The target is a hypersensitive response-inducing protein from sordariomyceta, possibly a single domain of it: MQFSTAIVVLASAMSASAETLFSVSDFTAACIPHSSQCSYNFKVLQPGTGETTGVTCSAQKTSDGTLPAVTDGTCTDSARTWTISKPAAGGLTLTVSQQVSAASSQSGSYTIPASDLTTSQTGASVQQSYTGPTAFDLSD

The starting design is a 71-residue minibinder: QTFYELLRRRLRRNRNSRFTREQIRRIYRRAEMTEQSRWLFWILLRQIRRNGGTISAAELEQALRRYGFDQ

Co-folded model of the target and the binder:
Amino acid sequence: MQFSTAIVVLASAMSASAETLFSVSDFTAACIPHSSQCSYNFKVLQPGTGETTGVTCSAQKTSDGTLPAVTDGTCTDSARTWTISKPAAGGLTLTVSQQVSAASSQSGSYTIPASDLTTSQTGASVQQSYTGPTAFDLSD
Amino acid sequence: QTFYELLRRRLRRNRNSRFTREQIRRIYRRAEMTEQSRWLFWILLRQIRRNGGTISAAELEQALRRYGFDQ
Repeated sequence: MQFSTAIVVLASAMSASAETLFSVSDFTAACIPHSSQCSYNFKVLQPGTGETTGVTCSAQKTSDGTLPAVTDGTCTDSARTWTISKPAAGGLTLTVSQQVSAASSQSGSYTIPASDLTTSQTGASVQQSYTGPTAFDLSD
Repeated sequence: QTFYELLRRRLRRNRNSRFTREQIRRIYRRAEMTEQSRWLFWILLRQIRRNGGTISAAELEQALRRYGFDQ
């Protein structure tokens, strides 16, 4: 019955086109207590190409104590751009894109589950932060 | 020169060849390390892996067209 196990492995191969395009590290996201500001900070690199340092990506946005969507994310000294979207089911989807040529780009994504978002109270201030792993891969 | 330009030069000389991963990597090592060069290299390594270790000149040209490098 080893082929039943192999069939399960073949069903997992359904995601064979979902390859890691970027590796994220040092990911932080938090809304600041007693402030209207929330921030995102992370590094992103493309694995397997000789890139070792990656690029720093960040944004600070005005919000209501919850981590906001980002539509205009940029990275220092890089053509990479990023967005944060807020799925209806909760959580946050980080997408990093890079132009491959004048006419095409590549994107990788990861959906942060709602369980990795924690709401805290500091006095009268209620604010959301990310409490999950600081490193994860972005896939197409 | 960019990786794209070096690949185009190799293709002019080797229109009926297959290229191994090592041959493609050797071309890449001579290229300017731009973000575009890294992406093209990543795309080609993926194609080579899916092909079982090589890529033909025709497949390489198809990849360049598919991703808009030949505009």

The site combines strands and loops. The target's Leu21, Gln98, Val100 and Gln106 form a largely uncharged strand surface, bordered by the Gln46–Glu51 loop, the Ser78–Arg80 loop and the acidic Glu19 and Asp140. The binder meets it mainly with helix 3, assisted by helix 2 and the C-terminal region.

All structures and binding verdicts here come from computed models of the interface, not from measurement. Each candidate is compared with the baseline, the best design so far.

## Candidate 1: position 28

With p.Tyr28Leu, the design ranks worse. The binder's Tyr28, on helix 2, rests against target Thr49 and hydrogen-bonds to its backbone. Leucine is shorter and has no hydroxyl, which may explain the result, although the mutant cannot be placed reliably on the target.

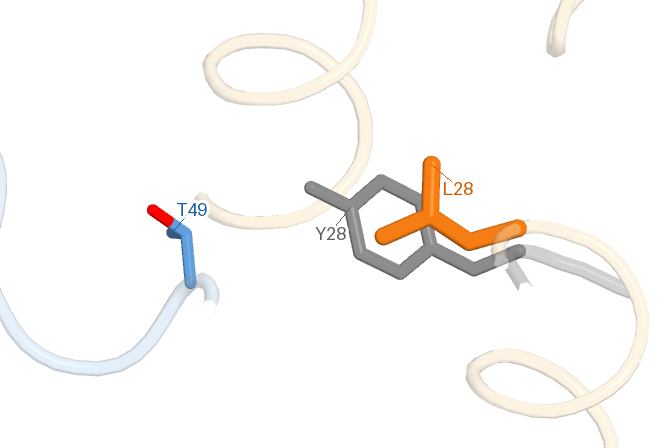
The p.Tyr28Leu mutation beside target Thr49, with the old side chain gray, the new one orange and target residues blue. Throughout, dashed lines are the polar contacts of just the one model drawn; some don't hold up in repeat predictions, and the text doesn't count them.

## Candidate 2: position 50

The p.Arg50Asn mutation leaves predicted binding about the same. Binder Arg50, on helix 3, forms a salt bridge with target Glu19, whereas asparagine makes no lasting contact. The bridge looks dispensable, perhaps because the binder's Arg49 also pairs with Glu19.

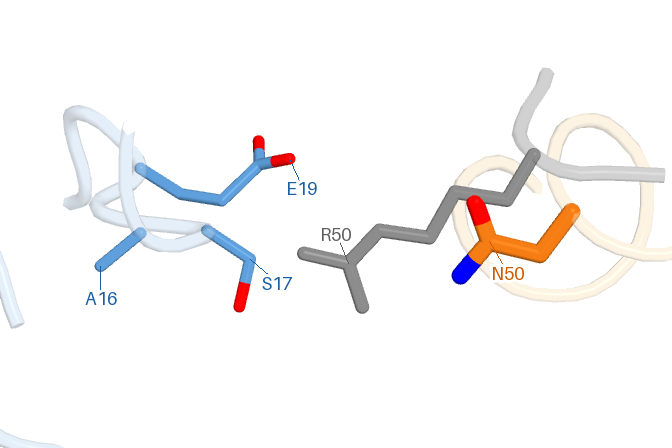
The p.Arg50Asn mutation with target Ala16, Ser17 and Glu19.

## Candidate 3: positions 36 and 38

The pair p.Gln36Phe + p.Arg38Glu is predicted to bind far more weakly. On helix 3, Gln36 only grazes target Gln98 and Val100, while Arg38 lies against target Thr49 and Glu51. A glutamate could repel Glu51 and a phenylalanine could crowd the strand, but the docking is uncertain and neither effect is isolated.

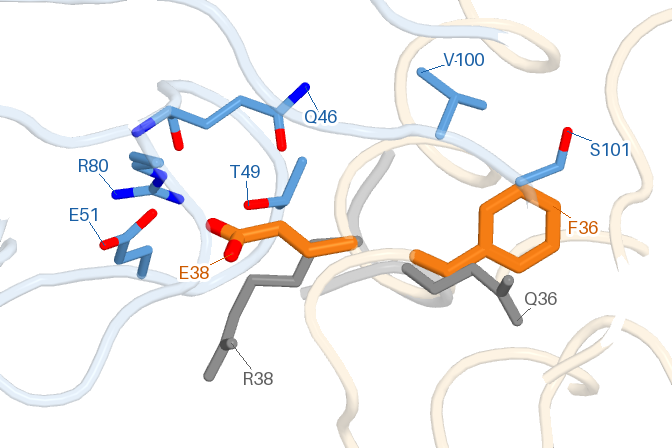
The p.Gln36Phe + p.Arg38Glu variant laid onto the baseline pose, near target Thr49, Glu51, Val100 and Ser101.

## Candidate 4: position 42

A weaker binder is expected from p.Trp42Tyr. Trp42, in the middle of helix 3, spreads across target Glu19, Leu21, Gln46 and Thr49. The mutant has no dependable binding geometry, but a smaller ring plausibly covers this patch less well.

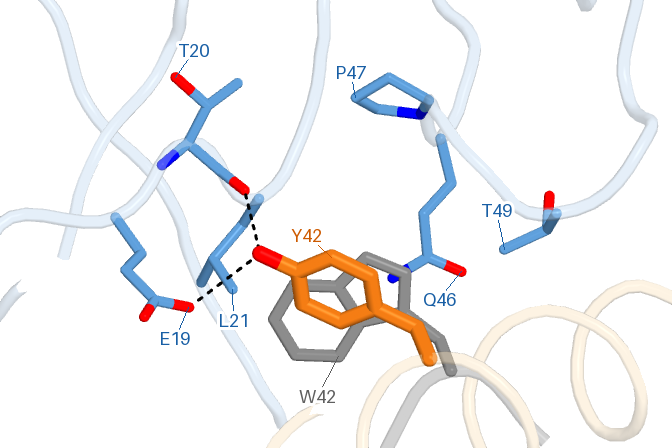
The p.Trp42Tyr mutation among target Glu19, Leu21, Gln46 and Thr49.

## Candidate 5: position 71

The p.Gln71Phe candidate ranks worse. The binder's last residue merely brushes target Ala102, and the phenylalanine version settles into no clear pose. The contacts do not explain this result.

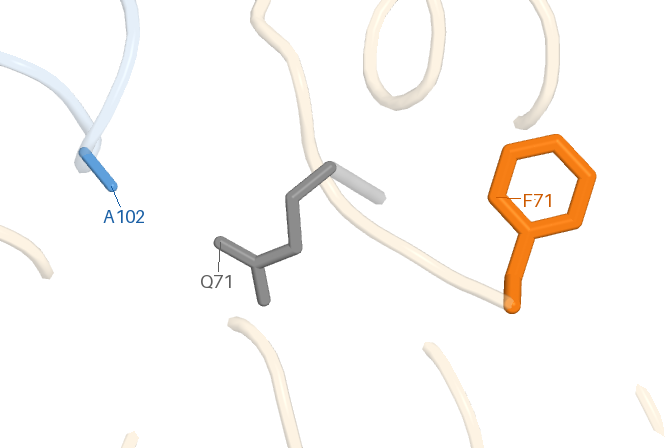
The p.Gln71Phe variant laid onto the baseline pose, beside target Ala102.

## Candidate 6: position 35

For p.Glu35Leu, the prediction is a loss. Glu35, early in helix 3, hydrogen-bonds to target Ser78 and the Ala79 backbone and forms a salt bridge with Arg80; a backbone hydrogen bond also links it to target Gln98. The mutant's placement is unresolved, but leucine cannot supply the carboxylate that this polar pocket appears to favor.

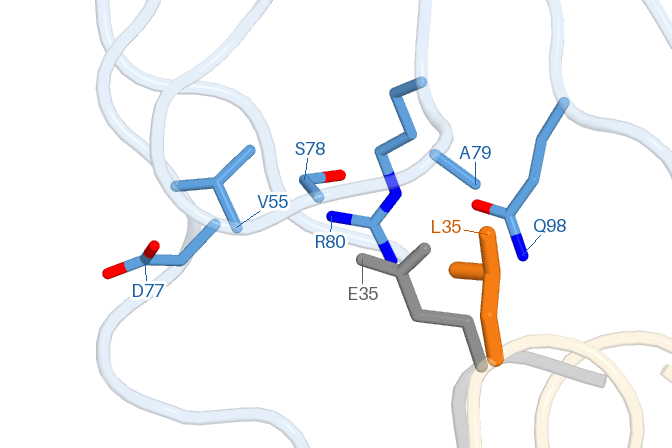
The p.Glu35Leu variant laid onto the baseline pose, with target Ser78, Ala79, Arg80 and Gln98.

## Candidate 7: position 46

With p.Arg46Asn, the design is predicted to bind more weakly. Binder Arg46, on helix 3, leans on target Glu19 and forms a salt bridge with Asp140. Short, neutral asparagine cannot make that bridge, which may matter in this background, though the model gives it no trustworthy position.

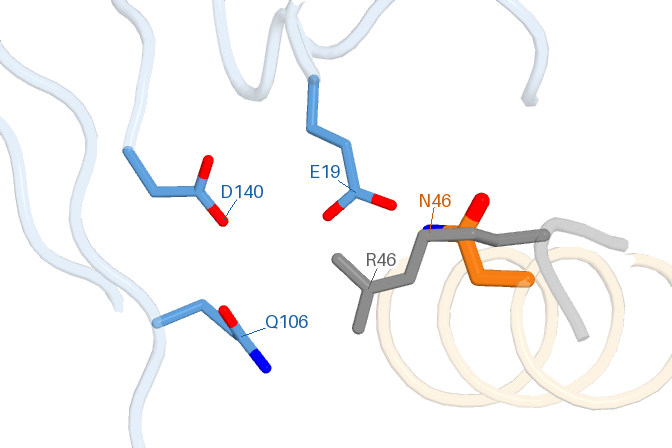
The p.Arg46Asn mutation with target Glu19, Gln106 and Asp140.

## Candidate 8: positions 17 and 25

Combining p.Ser17Arg + p.Arg25Glu leaves the ranking essentially unchanged. These binder positions, in a loop and on helix 2 respectively, make no persistent target contact before or after, which probably explains why the charge changes are tolerated.

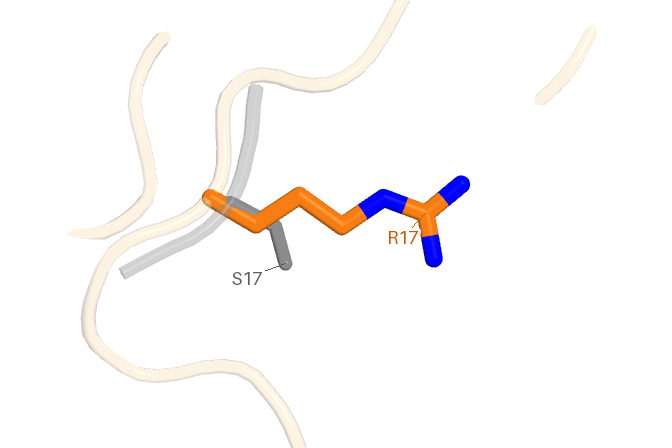
The binder's p.Ser17Arg mutation, with no target residue close enough to draw.

## Candidate 9: positions 38 and 50

The p.Arg38Leu + p.Arg50Asn candidate ranks worse. Its binding mode is uncertain, so the new contacts cannot be read. Since p.Arg50Asn alone made little difference, suspicion falls on binder position 38, where arginine's length and charge may suit target Thr49 and Glu51 better than leucine does.

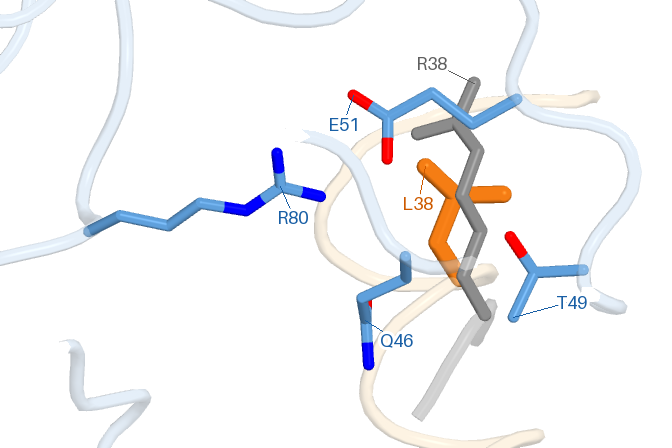
The p.Arg38Leu mutation with target Gln46, Thr49, Glu51 and Arg80.

## Candidate 10: position 39

With p.Trp39His, the design is predicted to bind more tightly and becomes the baseline. Trp39, on helix 3, covers target Leu21, Phe22, Gln46, Gln98, Val100 and Gln106, with a hydrogen bond to Gln98. Histidine gives up Leu21 and Phe22, still sits against Gln98, Val100 and Gln106, and hydrogen-bonds to Gln46 and Gln106. Elsewhere, binder Glu35 adds packing against target Arg80, while binder Tyr67 loses its backbone bond to target Ser101. For all its contacts, tryptophan may be too bulky here.

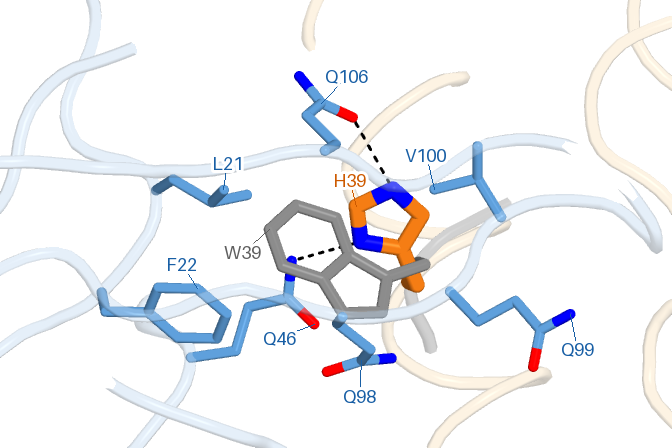
The p.Trp39His mutation among target Leu21, Gln46, Gln98, Val100 and Gln106.

## Candidate 11: positions 36 and 45

The pair p.Gln36Met + p.Leu45Arg brings a predicted gain, and both mutations are carried forward. Both helix 3 positions previously had only glancing contact. Met36 now lays its flexible, nonpolar chain on target Val100 and Ser101, while Arg45 rests on target Gly48 and hydrogen-bonds to the Pro47 and Gly48 backbone. Binder His39 picks up target Leu21 and binder Tyr67 regains its Ser101 bond, although a salt bridge from binder Arg46 to target Glu19 is lost. Either mutation, or both, could be responsible.

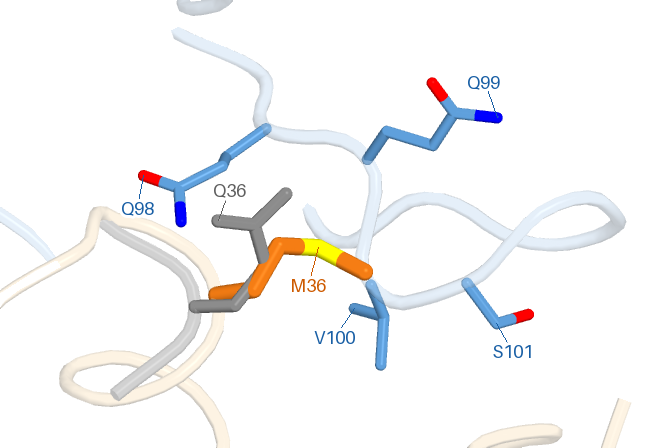
The p.Gln36Met mutation beside target Gln98, Gln99, Val100 and Ser101.

## Candidate 12: position 35

The p.Glu35Pro candidate is expected to be a much weaker binder. Like leucine, proline lacks the carboxylate that engages target Ser78, Ala79 and Arg80. It also has no backbone NH, which could cost the bond to target Gln98, and it may distort helix 3. No convincing complex emerges to distinguish these explanations.

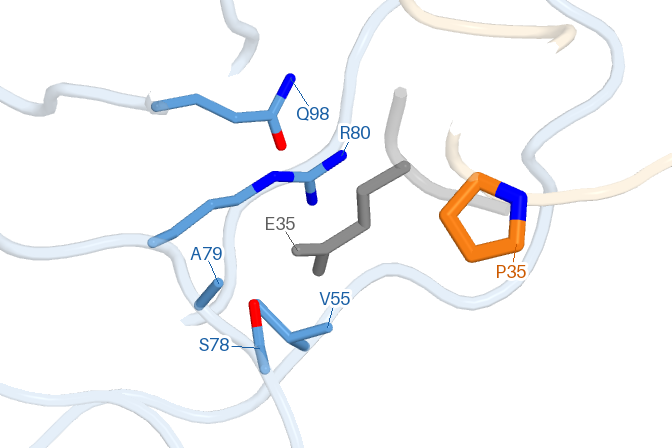
The p.Glu35Pro mutation with target Ser78, Ala79, Arg80 and Gln98.

## Candidate 13: positions 46 and 67

Together, p.Arg46Phe + p.Tyr67Phe rank far worse. The first replaces the binder's salt bridge to target Asp140 with a nonpolar ring in acidic surroundings. The second removes the hydroxyl of Tyr67, a helix 4 residue that lies on target Val100 and makes a backbone bond with Ser101. The pose is doubtful, and the blame cannot be divided.

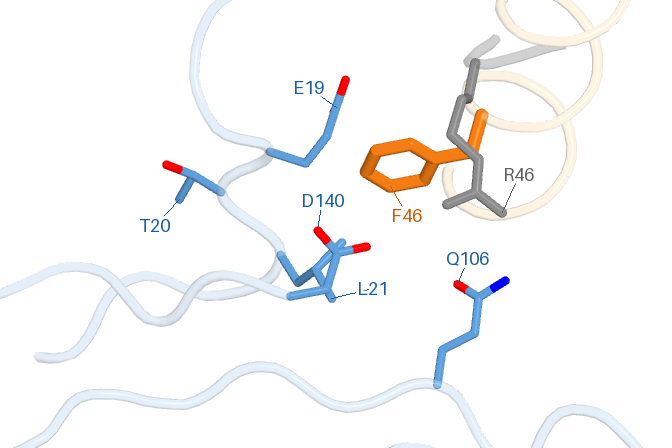
The p.Arg46Phe mutation with target Glu19, Leu21, Gln106 and Asp140.

## Candidate 14: position 39

A large predicted gain follows p.His39Ala, which joins the baseline. Alanine keeps contact with target Gln98 and Val100 but surrenders histidine's contacts with Leu21 and Gln106. Binder Trp42 now reaches target Gln106, and binder Arg38 hydrogen-bonds to the target's Thr49 backbone, though it also nears the like-charged Arg80. The binder's Glu35 loses its backbone bond to Gln98, and its Arg45 loses those to Pro47 and Gly48.

Each reduction in size at position 39 has ranked better, suggesting that a small side chain lets the helix and its other residues seat more closely.

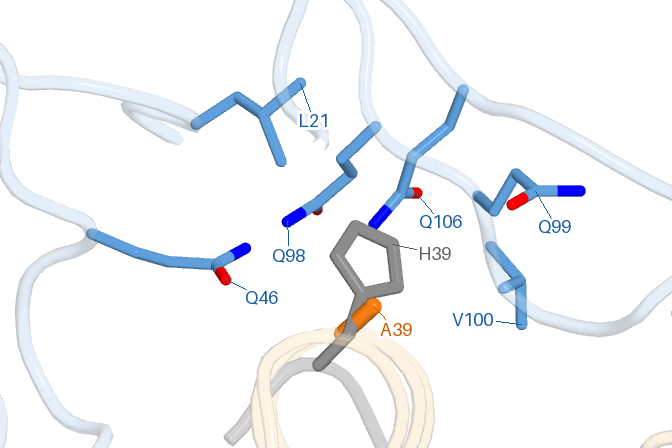
The p.His39Ala mutation among target Leu21, Gln98, Val100 and Gln106.

## Candidate 15: position 45

Predicted binding holds level with p.Arg45Lys, so arginine stays. Where binder Arg45 rests on target Gly48, lysine hydrogen-bonds to that residue's backbone, and binder Trp42 loses touch with target Thr49. Either long, basic side chain seems acceptable beside this loop.

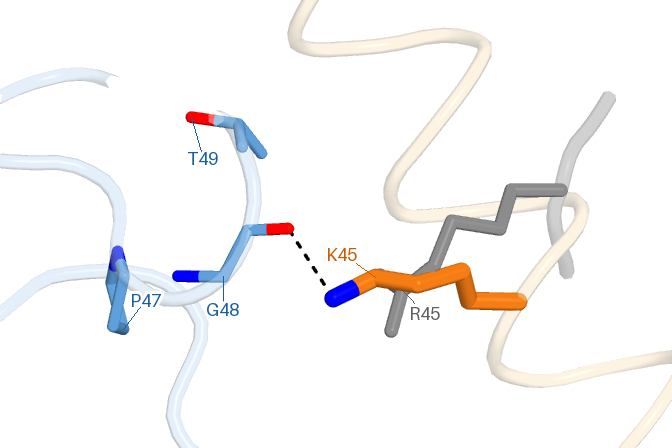
The p.Arg45Lys mutation with target Pro47, Gly48 and Thr49.

## Candidate 16: positions 38 and 67

The p.Arg38Leu + p.Tyr67Gly design is predicted to bind more weakly. Binder Leu38 still touches target Thr49 and Glu51 and avoids the like-charge encounter with Arg80, but loses the hydrogen bond to Thr49. Binder Gly67 keeps the backbone bonds to target Ser101 and Ser104 but has no side chain to cover Val100. Either loss could contribute.

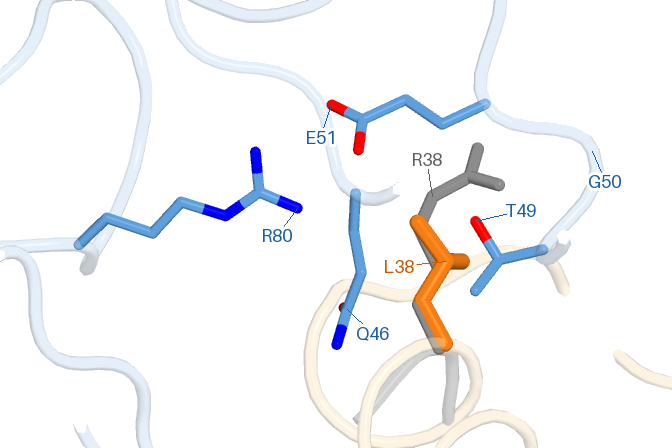
The p.Arg38Leu mutation with target Thr49, Gly50, Glu51 and Arg80.

## Candidate 17: positions 46 and 49

With p.Arg46Asn + p.Arg49Ile, the design ranks about level, and the baseline stands. Binder Asn46 still touches target Glu19 but lacks the Asp140 salt bridge. Binder Ile49 gives up both the packing and the salt bridge with Glu19, and binder Trp42 and Ile43 lose target Gln106.

Since p.Arg46Asn alone ranked worse earlier, the improved interface may depend less on these charges, or isoleucine may compensate in a way the contacts do not reveal.

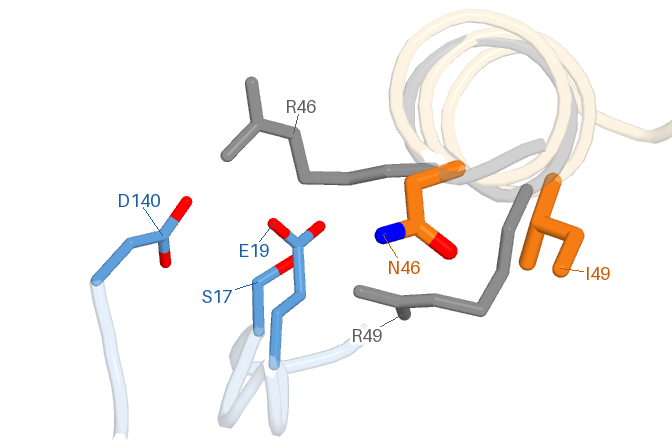
The p.Arg46Asn + p.Arg49Ile mutations with target Ser17, Glu19 and Asp140.

## Candidate 18: positions 28 and 46

The p.Tyr28Ala + p.Arg46Trp combination gives a predicted loss. Binder Ala28 no longer holds target Thr49, and binder Trp46 lies on target Glu19 without bridging to Asp140. Binder Ala39 gains target Gln106 as Trp42 and Ile43 lose it, and binder Arg45 bonds to the target's Gly48 backbone. The result echoes the earlier removal of Tyr28, but the tryptophan may share responsibility.

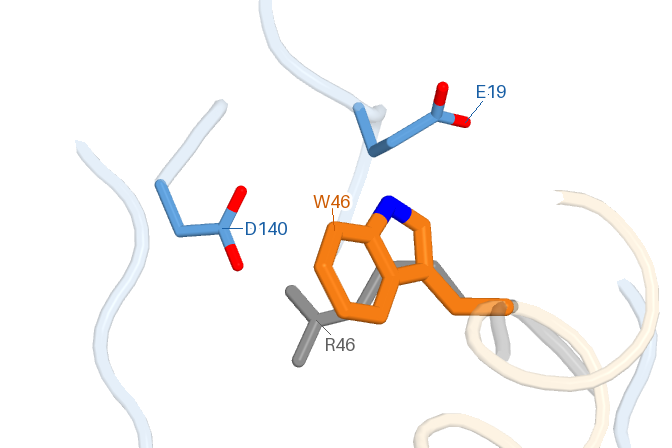
The p.Arg46Trp mutation with target Glu19 and Asp140.

## The overall best design

Candidate 14 carries p.Gln36Met + p.Trp39Ala + p.Leu45Arg relative to the start, ranks far better than it, and has a confidently predicted interface.

Its sequence is: QTFYELLRRRLRRNRNSRFTREQIRRIYRRAEMTEMSRALFWILRRQIRRNGGTISAAELEQALRRYGFDQ

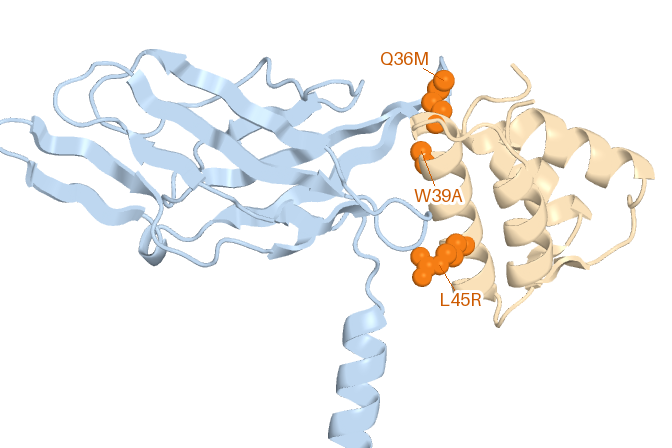
The whole final complex, with the target pale blue, the binder pale orange and side chains that differ from the start as orange spheres.

## What the target wants

The predictions favor a helix with a small residue at binder position 39, facing target Gln98 and Val100, and a broad tryptophan at 42 spanning target Leu21, Gln46, Thr49 and Gln106. The binder's Met36, Ile43, Tyr67 and Phe69 surround target Val100 with nonpolar surface, although none was tested alone.

Around that core, the models favor a carboxylate at binder position 35 for the target's Ser78–Arg80 loop. They also favor tyrosine at 28 and probably arginine at 38, both able to pack against target Thr49 and hydrogen-bond to its backbone. Arginine or lysine serves at 45. The salt bridges to target Glu19 and Asp140 look more negotiable, though arginine remains the safer choice at binder position 46.

The predictions argue against bulk at binder position 39, leucine or proline at 35, shrinking Tyr28 or Trp42, and phenylalanine at 71. Aromatics at 46, replacements of Tyr67 and an acid at 38 also fared poorly, but only in combination with other mutations.